# Reshaping a helical minibinder against ParA

The target was the chromosome partitioning protein ParA from Gammaproteobacteria, or possibly one domain of it. All structures and binding outcomes described here were computed rather than measured.

Target sequence: MPEQQLRAQLEALQQTLDDPEFDLSAEERRSLEELANNLEARLLVSEANEESVADPSLADGINLLVEDFAERYPTLSATLRNVVQTLSNMGI

Starting 70-residue minibinder: SIIEVMIAILKQRRRRINEQIASTLKELRELAAAGGGGEVARRVLIRILAELLNELDAVLREIRRLEAQQ

The two are predicted to dock like this:
Amino acid sequence: MPEQQLRAQLEALQQTLDDPEFDLSAEERRSLEELANNLEARLLVSEANEESVADPSLADGINLLVEDFAERYPTLSATLRNVVQTLSNMGI
Amino acid sequence: SIIEVMIAILKQRRRRINEQIASTLKELRELAAAGGGGEVARRVLIRILAELLNELDAVLREIRRLEAQQ
């Protein structure tokens, strides 16, 4: 179920944000926090059957983060790539 | 340029919308922690999230459109 996949990916992102082993710049932290909030909001809206507009700009923004983290944090980069695929499977 | 000023205004609106999403999520978490009741309030907050997401997506589209003009 794509919603269950997205929730697991969101939880992994939230764990990364709380993990002091990840040395994130202020901008990187803000970008990941905004992404996590966006995903949580979309999950809540989807689970309640409310309407929202799909926008490919979200996936484009996430793919930039995938590239940014590919060498430093390959596990985080892989999680972000899986988010893009899960959003695509949901029609977003 | 005029386009650069328009993009800056849109980026400020993007920031404000992201802050509103974070605040609305905080309200939803506080509502859940309070327990019992609040189903009407929860539905209102989720509707607000849906509207905020629609506004965010529109702002992102306009930023990309203007950036493509440069």

The binder laid two helices against a target helix and the loop beyond it. On helix 1, N18 hydrogen-bonded to target E34, I21 and L25 covered target N37, E40 and A41, and R29 formed a salt bridge with target E40. On helix 2, I46, L49, A50 and L53 met a largely nonpolar strip from target A41 to A48. Farther along, binder N54 bonded to the backbone of target V53, while binder D57, R61 and R64 paired with target R42, D55 and D60, respectively.

## 1. R42Q+A50L+L53K

With R42Q+A50L+L53K, the binder's predicted hold on the target loosened greatly. Binder L53 had rested against target A41 and R42; lysine lost the alanine and brought a positive charge beside the arginine, a plausible cause. Binder L50 still met target V45, Q42 gave up a marginal contact, and N54 lost its backbone bond. The start remained the working design.

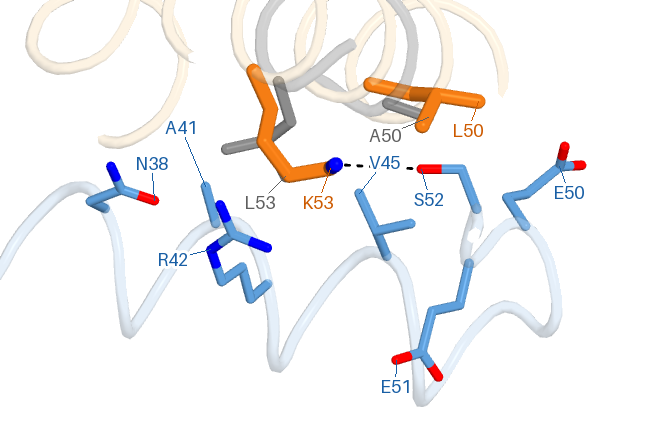
L53K and A50L near target A41, R42 and V45, with old side chains gray, new ones orange and target residues blue. Dashes in these pictures mark polar contacts in a single prediction; only those that persist from model to model count as bonds in the text.

## 2. R64Q

For the R64Q variant, expected binding was about level with the working design's. Late in helix 2, a salt bridge to target D60 gave way to contact with target S57, suggesting that this ion pair was dispensable. The substitution was not adopted here.

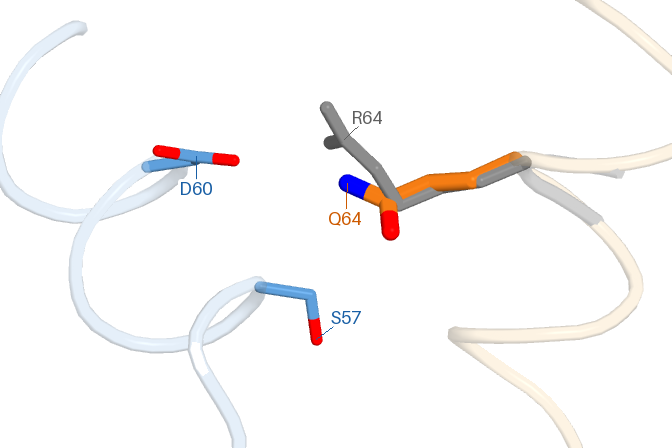
R64Q beside target S57 and D60.

## 3. Q12A

The binder was changed by Q12A, with essentially no net effect on predicted binding. Neither side chain at this helix 1 position engaged the target consistently, so trimming it removed nothing from the interface. Glutamine stayed.

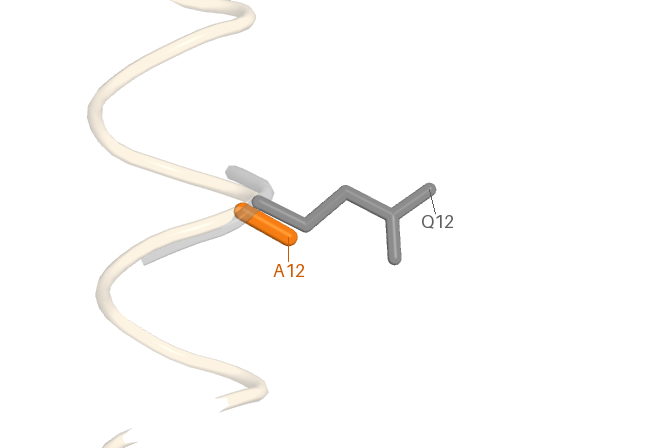
Q12A, with no target residue near enough to draw.

## 4. L25F+L28F+A50E

Per the model, L25F+L28F+A50E probably impaired recognition of the target, and it was dropped. Binder F25 extended to target L44, but binder F28 and L49 lost touch with that leucine, and the R29 salt bridge to target E40 broke. Binder E50 gained a hydrogen bond to target N49 while approaching the like charge of target E51. Aromatic crowding or repulsion could each have contributed.

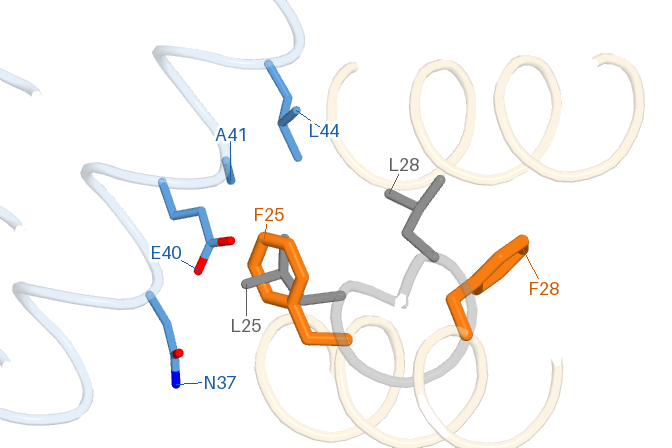
L25F and L28F with target N37, E40, A41 and L44.

## 5. I46V+L56V

With I46V+L56V, the modelled grip was about unchanged. On helix 2, the shorter V46 kept target V45 but no longer reached A48, and binder position 56 only grazed target N38 with either side chain. A little nonpolar bulk seemed expendable here, and the working design stayed as it was.

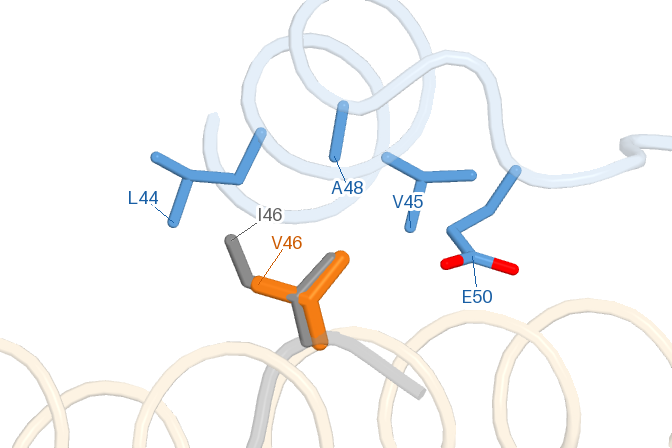
I46V near target L44, V45 and A48.

## 6. K26Q+I46V+L60R

The K26Q+I46V+L60R variant was expected to bind more strongly, and it became the working design. Binder L60 had only skimmed target D55 and S57, whereas the long, charged arginine formed a salt bridge with D55, despite lying near target R42. Binder position 26 stayed off the interface, and V46 again let go of target A48. The new ion pair was the most visible explanation, although L60R was not tested alone.

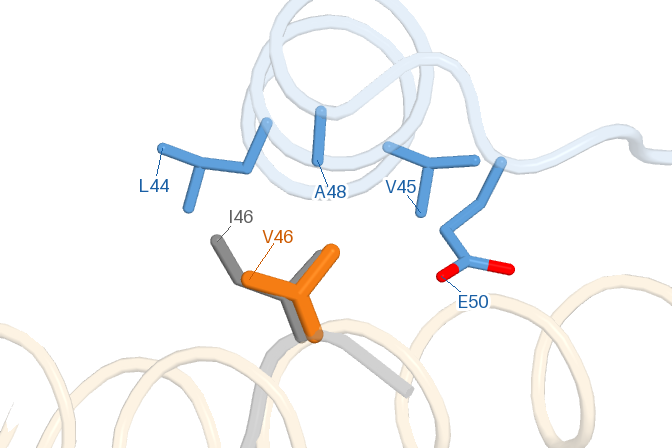
I46V facing target V45, A48 and E50.

## 7. I48R

The next substitution was I48R, and predicted binding improved. Neither residue at this helix 2 position made lasting contact with the target, so the contacts did not explain the gain. Arginine may simply have suited a position facing away from the interface. It was carried forward.

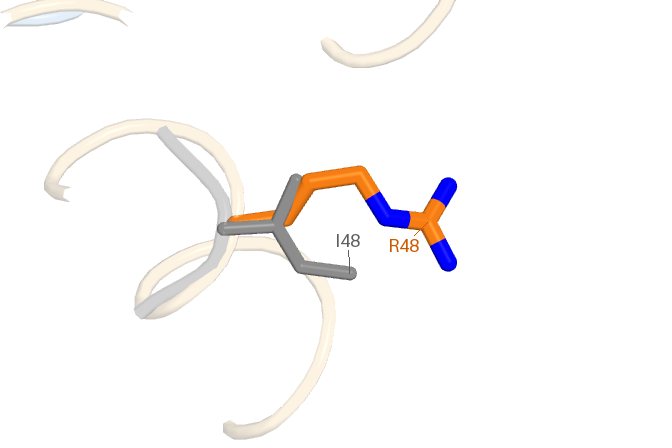
I48R, with no target residue within drawing range.

## 8. L28I+L53N

According to the model, L28I+L53N probably damaged recognition severely, and it was discarded. Binder position 28 stayed at the fringe of target L44. The small, polar N53 only brushed target A41, R42 and V45, giving up leucine's close fit. Binder L25 also lost target A41, and binder N18 switched from target E34 to N38, suggesting that the disturbance reached helix 1.

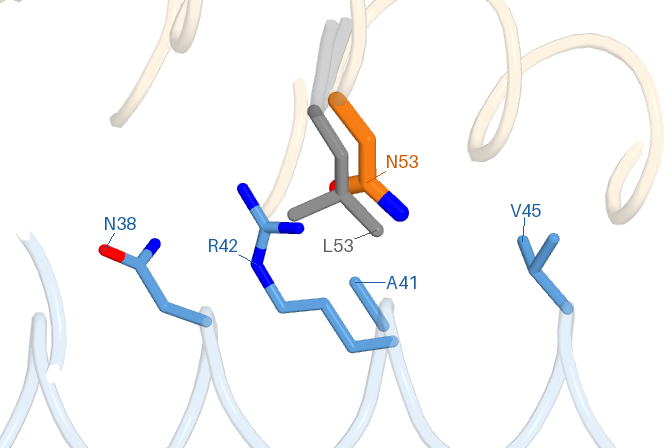
L53N among target N38, A41, R42 and V45.

## 9. I21K+L56R

With I21K+L56R, the computed hold weakened sharply. Binder I21 had leaned on target N37, and binder L56 had sat just within reach of target N38. The variant could not be placed reliably, so its contacts were unknown. Long cationic side chains may have been hard to accommodate at these formerly hydrophobic positions. Neither was kept.

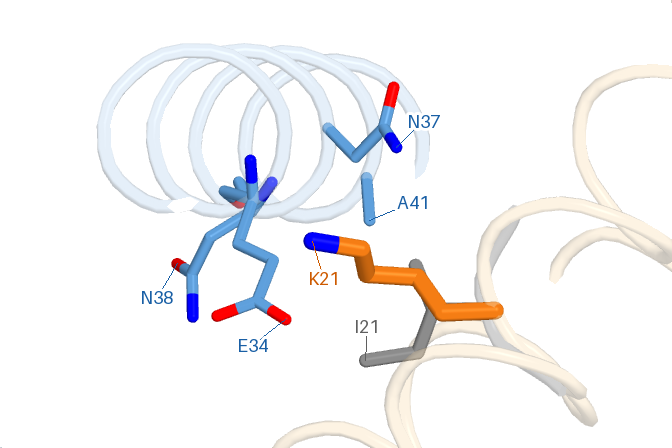
I21K laid onto the earlier design's pose, near target E34, N37, N38 and A41.

## 10. D57T+R64Q

For D57T+R64Q, expected binding was stronger than the working design's, and both substitutions were adopted. Binder D57 had paired with target R42 at the price of sitting beside the like-charged target D55. Neutral threonine hydrogen-bonded to both and touched target V53. Binder N54 settled against target S52 and V53, and binder R61 bonded to the backbone of target A54. Binder Q64 lost the bridge to target D60. Since R64Q alone had been neutral in the starting design, threonine probably supplied the gain.

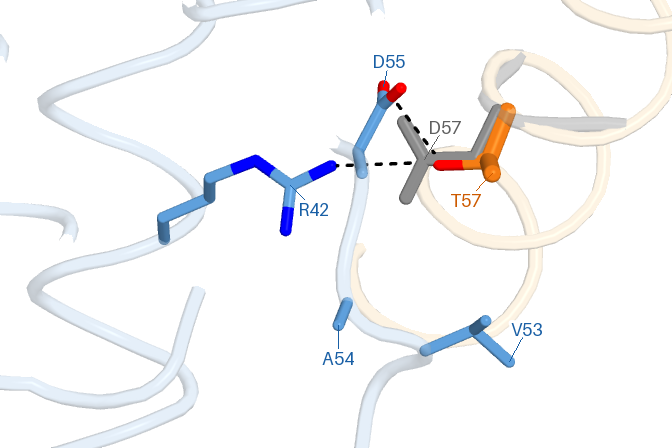
D57T beside target R42, V53, A54 and D55.

## 11. R43N+L53Y

The binder received R43N+L53Y, and a large predicted impairment followed. Binder position 43 had no persistent partner either way. Tyrosine at 53 lay against target N38 and R42 and left A41, perhaps because its ring did not fit leucine's space. Binder N18, L25 and V46 lost their respective interactions with target E34, A41 and V45. The variant was set aside.

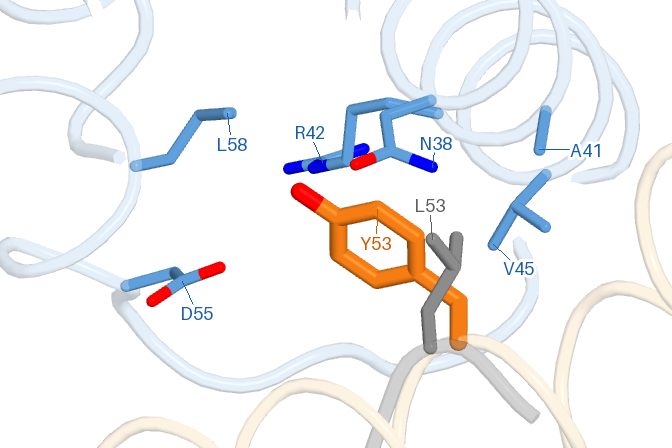
L53Y with target N38, A41, R42 and V45.

## 12. L49W+N54P

In the model, L49W+N54P probably harmed recognition greatly, and it was not retained. The binder took a different pose. Its L49 had covered target A41 and L44, whereas tryptophan bonded to target N38 and spread across A41, R42, V45 and A54. Binder P54, lacking a hydrogen-bond donor, lost the backbone of target V53 and met S57. Either the indole's bulk or a proline within helix 2 could have driven the shift.

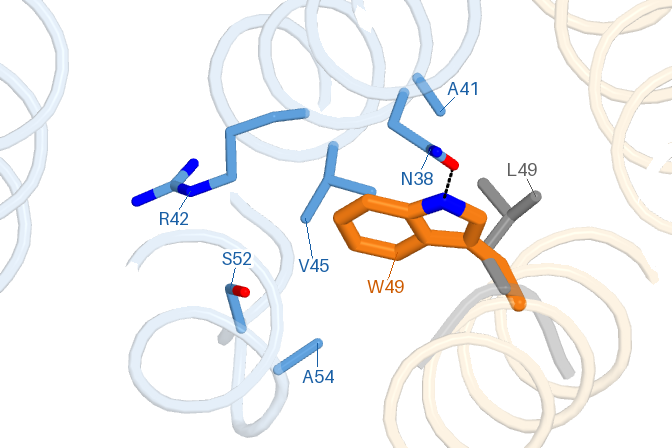
L49W with the old binder laid onto the new pose, near target N38, A41, R42 and V45.

## 13. R60Q+R61K

With R60Q+R61K, the predicted hold stayed much the same. Binder Q60 exchanged the salt bridge to target D55 for a hydrogen bond to target S57, while removing a positive charge near target R42. Binder K61 lost the backbone of target A54, and binder R47 picked up target E50. Gains and losses may have cancelled; the bridge was apparently not essential in this setting. Both arginines remained.

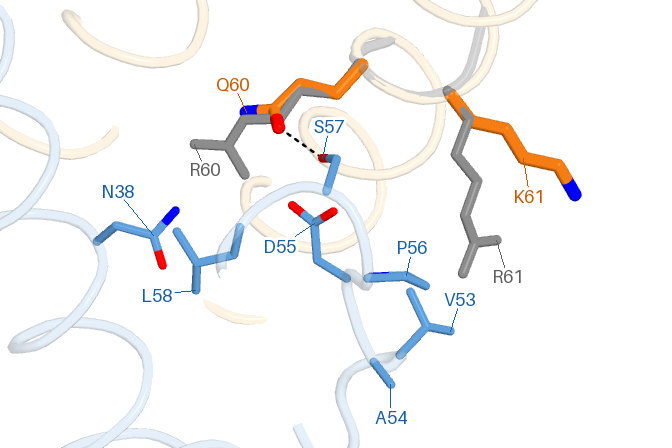
R60Q and R61K near target A54, D55 and S57.

## 14. I21L+L25H+Q64N

The I21L+L25H+Q64N variant was expected to bind far more weakly and was dropped. Binder L21 slipped off target N37. Binder H25 kept leucine's partners and even bonded to the backbone of target A41, but burying a polar ring may have cost more than that returned. Binder N64 remained peripheral, while T57 lost its hydrogen bond to target D55. No single substitution could be blamed.

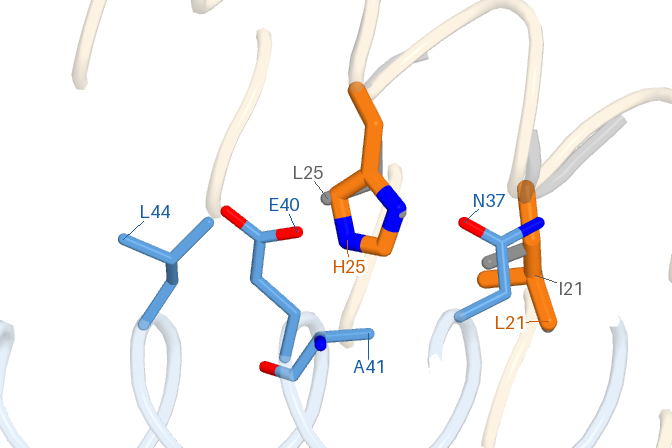
L25H and I21L against target N37, E40, A41 and L44.

## 15. L53N+N54P+T57D

The binder was altered by L53N+N54P+T57D, with little net effect on computed binding. Binder N53 held target A41, P54 lost the target loop, and D57 recovered its bridge to target R42 and added a backbone bond to target S57. Binder N18 and R60 both bonded to target N38. These gains may have compensated, but the contacts did not fully explain why L53N and N54P, each previously part of a large loss, were tolerated here. The working design was unchanged.

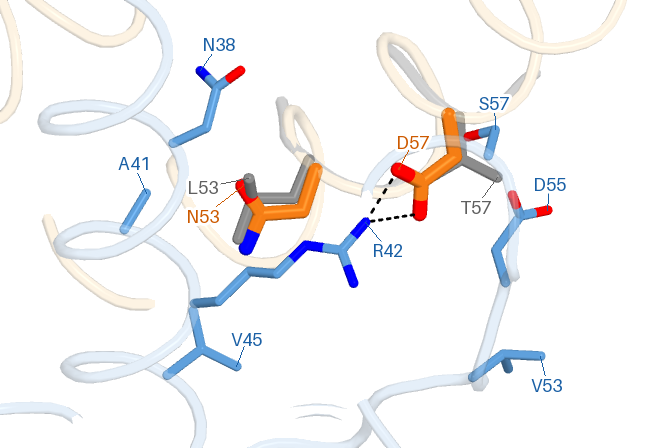
T57D and L53N with target A41, R42, D55 and S57.

## 16. L53F

Per the model, L53F probably impaired recognition severely, so leucine stayed. Phenylalanine kept target A41 and R42 and added N38 and V45, yet binder N18 again traded target E34 for N38. This lone substitution showed that broader contact need not improve predicted binding; the ring may have nudged the helices out of their preferred seating.

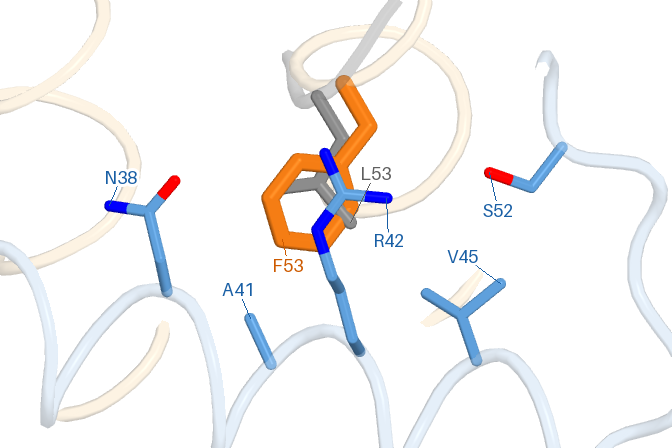
L53F amid target N38, A41, R42 and V45.

## The final design and what the target wants

The best design came from variant 10 and was predicted to bind far better than the start, with a confidently modelled interface. It carried K26Q+I46V+I48R+D57T+L60R+R64Q.

Final sequence: SIIEVMIAILKQRRRRINEQIASTLQELRELAAAGGGGEVARRVLVRRLAELLNELTAVRREIQRLEAQQ

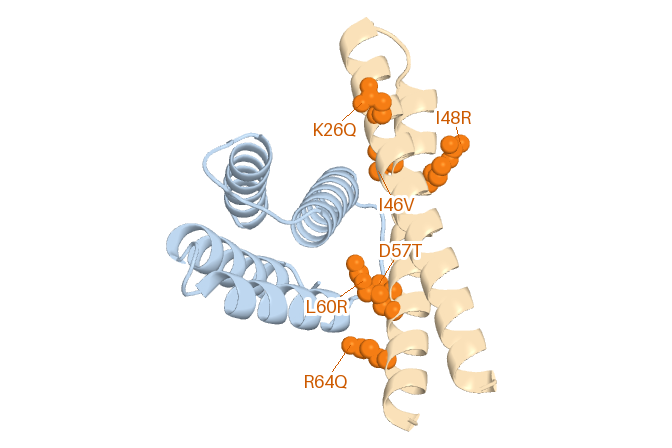
The final complex, with the target pale blue, the binder pale orange and side chains that differ from the start as orange spheres.

The predictions favored an aliphatic center: binder I21, L25, L49 and L53 over the target helix from N37 to L44, with V46 and A50 against target V45. Binder N18 and R29 flanked it with polar links to target E34 and E40, though neither was varied. Nothing tried at binder position 53 bettered leucine, and asparagine was tolerated only alongside N54P+T57D.

At the target loop, the favored design used binder N54 to reach the backbone and a small, neutral hydroxyl residue, T57, between the opposite charges of target R42 and D55. Arginines suited binder positions 60 and 61 but were replaceable, position 64 needed no charge, and arginine at 48 helped without steady contact.

The predictions argued against aromatic bulk at binder position 53 and, less directly because other substitutions came along, against rings at 25 and 49 or charges at 21, 50, 53 and 56. They favored keeping that center compact and nonpolar, with hydrogen-bonding side chains along the target loop.